# A minibinder against a Pseudomonas tail fiber assembly protein

The starting design is a 66-residue minibinder that meets its target, a Pseudomonas tail fiber assembly protein or one domain of it, through two helices and a loop.

Target sequence: MNVYAQINDAKVVEIIPPYVNESGEAVPIEQRYTPEFVQTLVDITDVNPRPLEGWTYDGSVFAAPVPYVPTAAEIIERNTQQRASLMNGAAQSMSPVMVSLQLGNATEEEVAIAKDWQGYYRALKEVDVSLAEPDWPEAPPHI

Starting binder: SRRAVERARRFFAEELERLLEQYAGRGEEAREQVRRFFEKAIERALPEIAEWLRREQEEVERAFSQ

Co-folded model of the target and the binder:
Amino acid sequence: MNVYAQINDAKVVEIIPPYVNESGEAVPIEQRYTPEFVQTLVDITDVNPRPLEGWTYDGSVFAAPVPYVPTAAEIIERNTQQRASLMNGAAQSMSPVMVSLQLGNATEEEVAIAKDWQGYYRALKEVDVSLAEPDWPEAPPHI
Amino acid sequence: SRRAVERARRFFAEELERLLEQYAGRGEEAREQVRRFFEKAIERALPEIAEWLRREQEEVERAFSQ
């Protein structure tokens, strides 16, 4: 029993399964559809791996769609923006404690919290933004 | 031949029946699937069968309206 792929614009747009009638007879593809439609089909019964919708076909070879791969520049831009966002968040978290430090009345707990966030901020500055998956430091618990 | 045309008509009739059974009770989802079925089937079918499919579509869509 034969399986077909319908091709449009060098892409598989539909998988056409076999049809067996109630008498157990396989119905040929040419008896199901117009010659015009059948001409858009490729027999994939013995193609391995089996093509799926969205695959490409160049007249000889089926290929799975290529996933988008960001450029090195796109990776750097994305990660630089993420780093800036995390650094801004760290600065905002330190802001109340910085007032206490400047006034000379910070508690021991506030000093410890400020040190934790400053360590996080410094770690963020050292992140290699060129990596596809940077080693992001873990943020301290919120106050 | 007449037998080949009748086999093709039965194919489309069986596909429609399976579709209606699969989407029974699904309201607007069923109506959209039926519309897509007929759109594809009419485009792909031999002319005699495409005319039969257009008539079937009218009857099925009328039933959705009732």

On binder helix 1, F11 and F12 rest against target Y33, with R7 and E14 making hydrogen bonds nearby. On helix 2, K40 and R44 form salt bridges with target E14. All structures and binding outcomes here are predictions, with no measurements behind them. Each variant is compared with the template, the best design up to that point.

## 1. R7D, E14D, R26D

Computed binding goes down sharply. In the template, binder R7 hydrogen-bonds to target Q31, binder E14 to target Y19, and loop residue R26 has no lasting contact. The variant has no reliable pose, and the three mutations cannot be separated here.

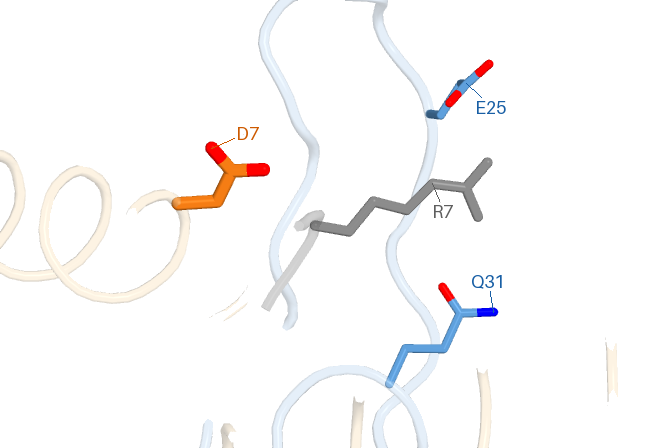
R7D overlaid on the template's pose near target E25 and Q31, with the old side chain gray, the new one orange and target residues blue. Dashes in these pictures mark polar contacts in a single prediction; the description keeps to bonds found in a majority of the models.

## 2. F11W

This variant is a much poorer predicted binder. Binder F11 lies against target Y19, R32 and Y33, whereas the tryptophan variant cannot be placed with confidence. The larger ring may be hard to accommodate in this template.

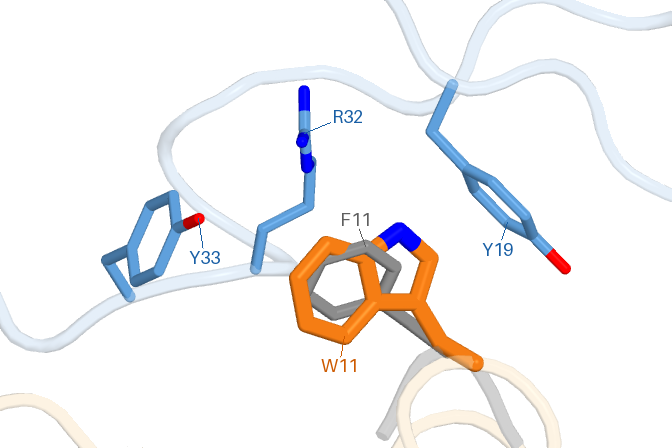
F11W beside target Y19, R32 and Y33.

## 3. F11Y, E14M, R44M

The calculation strongly disfavors this combination. It adds a hydroxyl to the binder's ring at 11 and removes the groups that bond to target Y19 and E14. The pose becomes uncertain, and no single mutation can be blamed.

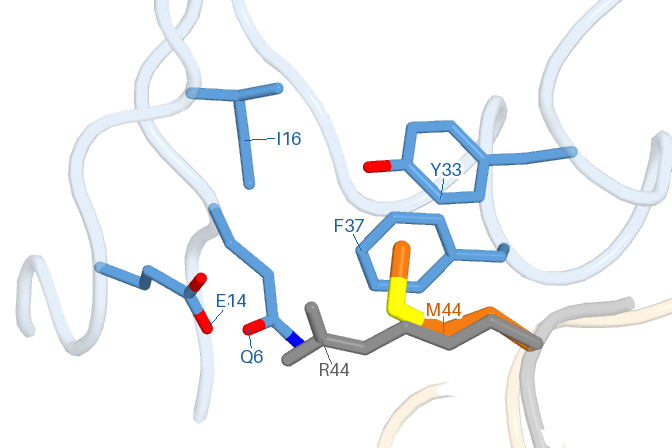
R44M overlaid on the template's pose near target E14, Y33 and F37.

## 4. R44Y

The variant ranks far lower. Binder R44 pairs with target E14, packs against Y33 and F37, and shares a backbone hydrogen bond with T34. Tyrosine gives no dependable pose, probably because it cannot supply arginine's positive charge and flexible reach.

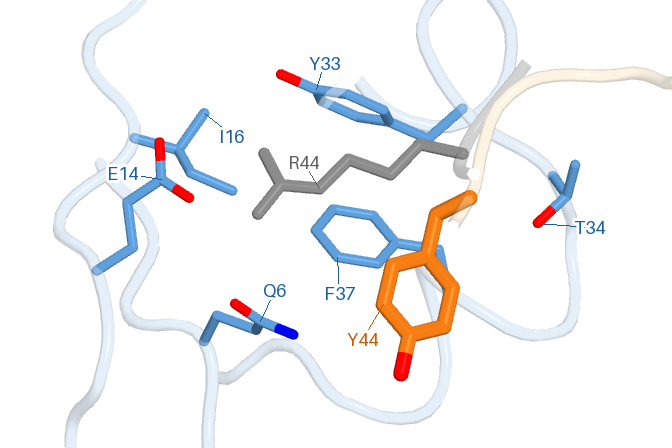
R44Y among target E14, Y33, T34 and F37.

## 5. A8S

A8S underperforms badly in silico. Binder A8, on helix 1, only grazes target Q31 and R32, yet serine leaves the pose unresolved. Such slight contacts do not explain the loss, though serine is less helix-forming than alanine.

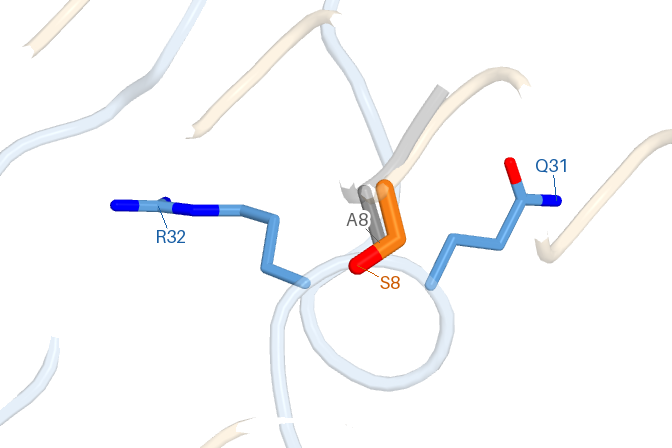
A8S next to target Q31 and R32.

## 6. L46H

Computed binding goes down. Leucine in the binder's loop leans on target T34, and histidine yields no trustworthy pose. A polar ring may need hydrogen-bond partners that it does not find in this template.

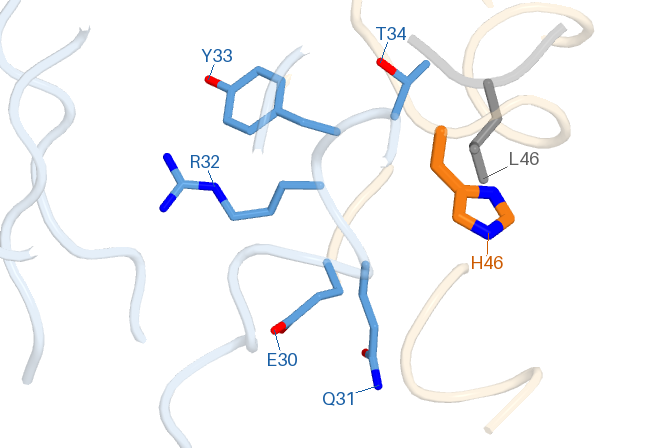
L46H beside target residues E30 through T34.

## 7. R44D

Aspartate here makes a far poorer predicted binder, with no settled pose. It is too short to reproduce arginine's packing on target Y33 and F37, and would be expected to repel target E14.

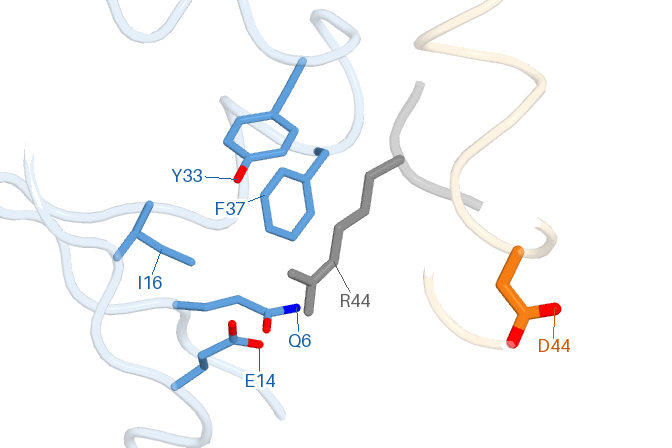
R44D overlaid on the template's pose near target E14, Y33 and F37.

## 8. R7D

The calculation favors R7D, which becomes the template. Binder position 7 gives up its hydrogen bond to target Q31, instead bonding to N21 and packing against N21 and V27. Elsewhere, binder A4 meets target Q31, R10 meets E22, and R44 hydrogen-bonds to Q6.

The short carboxylate suits an asparagine partner and may let helix 1 settle more closely. The loss in variant 1 therefore seems to involve its other mutations, alone or in combination.

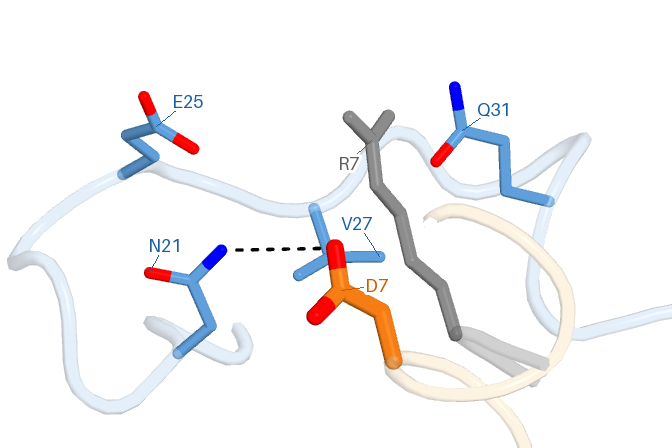
R7D with target N21, E25, V27 and Q31.

## 9. K40E

Computed binding drops steeply. Binder K40 loses its salt bridge to target E14 with nothing in its place, and binder R44 lets go of target Q6. This acidic spot on the target appears to need positive partners.

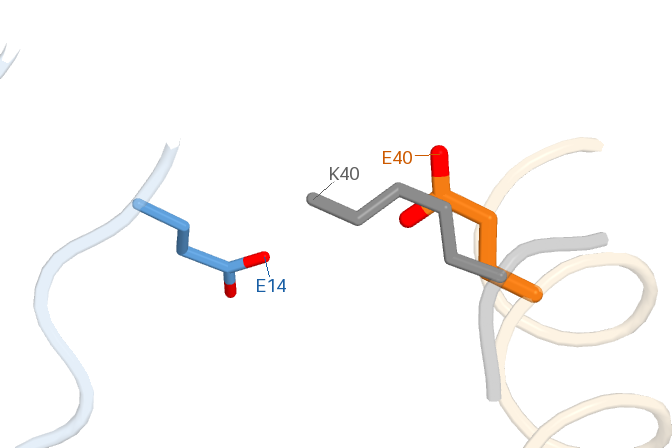
K40E near target E14.

## 10. E14F

The variant ranks about level with the template, which stays. Phenylalanine at binder position 14 still packs on target Y19, shedding both the hydrogen bond and an unfavorable approach to target E22. Binder D7 and R10 lose packing on target N21 and E22, so gains and losses may cancel.

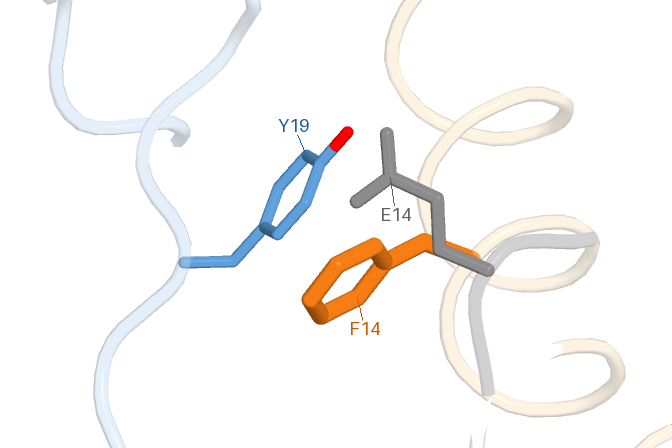
E14F against target Y19.

## 11. E14R

Predicted binding is essentially unchanged, and the template is retained. Arginine also packs on target Y19 without the hydrogen bond. Binder A8 and F11 gain contacts with target R32 and P17, while binder R10 and R44 lose theirs with E22 and Q6. Position 14 seems tolerant of varied chemistry.

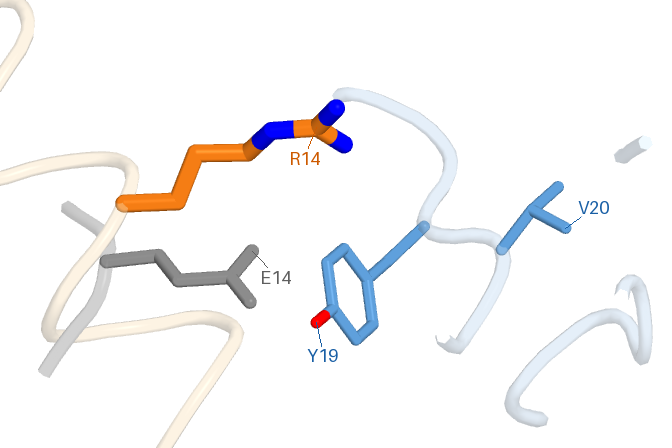
E14R beside target Y19 and V20.

## 12. R3K, E14D, L46H

Together these outperform the template in silico, and all three are carried forward. Binder K3 preserves the salt bridge to target E25. The shorter D14 keeps its hydrogen bond and packing with target Y19 but no longer crowds the like charge of E22. H46 gives up leucine's contact with target T34, stays against Y33, and hydrogen-bonds to the backbone of E30 and Y33.

The gain comes despite binder R10 losing target E22 and binder D7 nearing the acidic E25. No mutation can take sole credit, though histidine now has partners not established in variant 6.

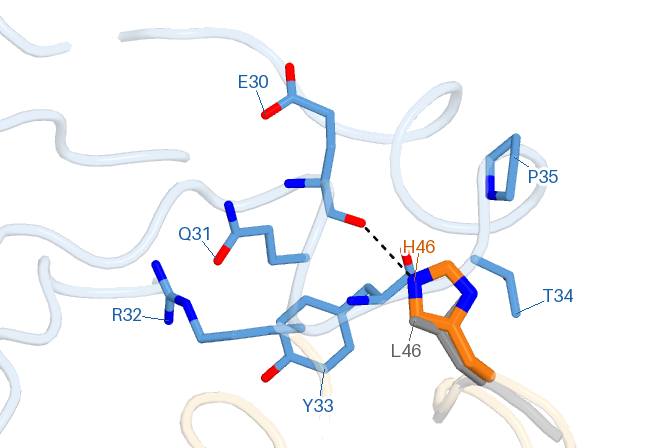
L46H alongside target residues E30 through P35.

## 13. A4L, F11A, K40E

This set ranks much lower. Binder L4 packs on target Q31 as alanine did, but A11 reaches only Y19, abandoning R32 and Y33. Binder E40 puts a like charge beside target E14, and binder R44 loses Q6. A restored salt bridge from binder R10 to target E22 does not compensate. K40E was harmful alone, and the missing ring plausibly adds to the damage.

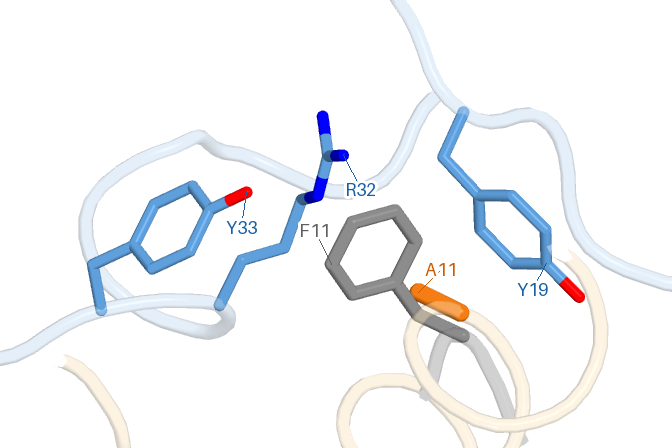
F11A facing target Y19, R32 and Y33.

## 14. F11W

The tryptophan variant is a better predicted binder and becomes the template. Binder W11 keeps phenylalanine's contacts with target Y19, R32 and Y33, extends to I16 and P17, and hydrogen-bonds to Y33. Indole offers both a broader face and a hydrogen-bond donor.

The same mutation fared badly in variant 2. The intervening changes at binder positions 3, 7, 14 and 46 presumably support a pose that accommodates it.

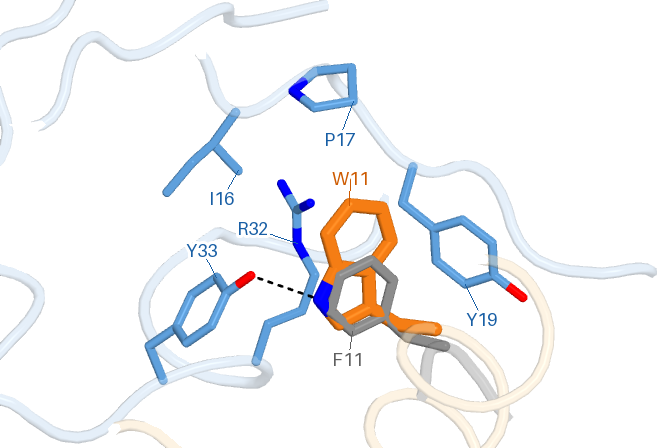
F11W surrounded by target I16, P17, Y19, R32 and Y33.

## 15. K3V, R10F, W11E

These mutations are heavily disfavored by the calculation. Binder V3 loses the salt bridge to target E25, and F10 trades the one to E22 for a glancing touch on Y19. E11 pairs with target R32, but of tryptophan's packing keeps only Y19.

Binder V5 and H46 gain contacts around target Q31 and R32, while D7 loses V27 and D14 loses its bond to Y19. The new contacts apparently cannot replace the ring and two salt bridges, whose individual shares remain unknown.

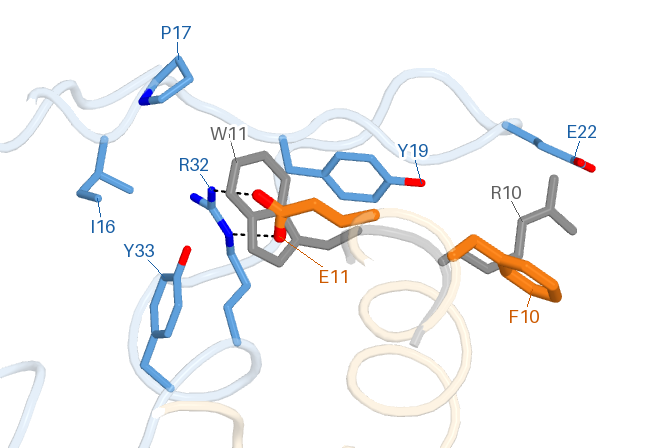
W11E and R10F near target Y19, E22, R32 and Y33.

## 16. W11R

Computed binding falls a long way, and no clear pose remains. Arginine lacks the broad ring with which binder W11 covers target I16, P17, Y19 and Y33, and its charge may be repelled by target R32.

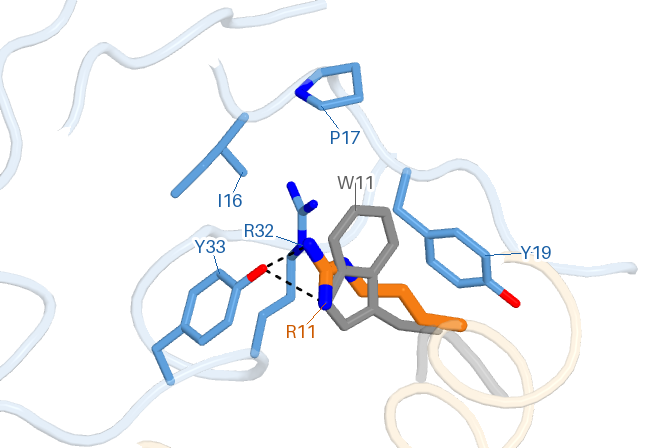
W11R among target I16, P17, Y19, R32 and Y33.

## 17. A45E

A45E substantially underperforms in silico. Binder A45 just brushes target R32 and T34, and glutamate leaves the placement in doubt. The contacts give no clear cause, but a larger, charged residue could disturb the loop between binder R44 and H46.

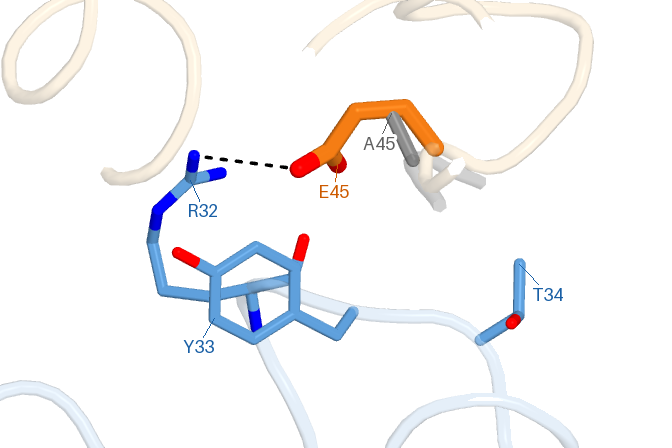
A45E near target R32, Y33 and T34.

## The final design and what the target wants

The best design is variant 14, carrying R3K, R7D, F11W, E14D and L46H. It is a far better predicted binder than the start, with a confidently modelled interface.

Final binder: SRKAVEDARRWFADELERLLEQYAGRGEEAREQVRRFFEKAIERAHPEIAEWLRREQEEVERAFSQ

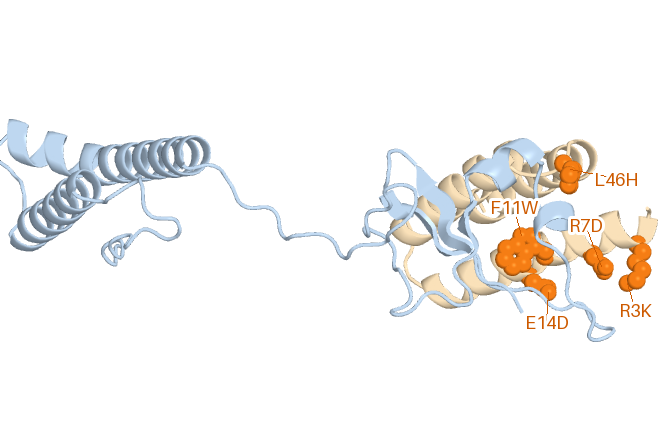
The final complex, with the target pale blue, the binder pale orange and side chains that differ from the start as orange spheres.

The predictions favor an aromatic center: binder W11 spanning target I16, P17, Y19, R32 and Y33, with F12 also on Y33. They favor positive K40 and R44 opposite target E14, and a short acid at binder position 7 for target N21. In the best model, binder K3 and R10 pair with target E25 and E22, and H46 bonds to target backbone. Binder position 14 is permissive, with every modelled substitute that holds a pose touching target Y19.

The calculations argue against reversing the charge at binder position 40, replacing R44, removing the ring at 11, or putting serine at 8 or glutamate at 45. W11 and H46 appear in favored designs only alongside other mutations, so each should be judged with its surroundings.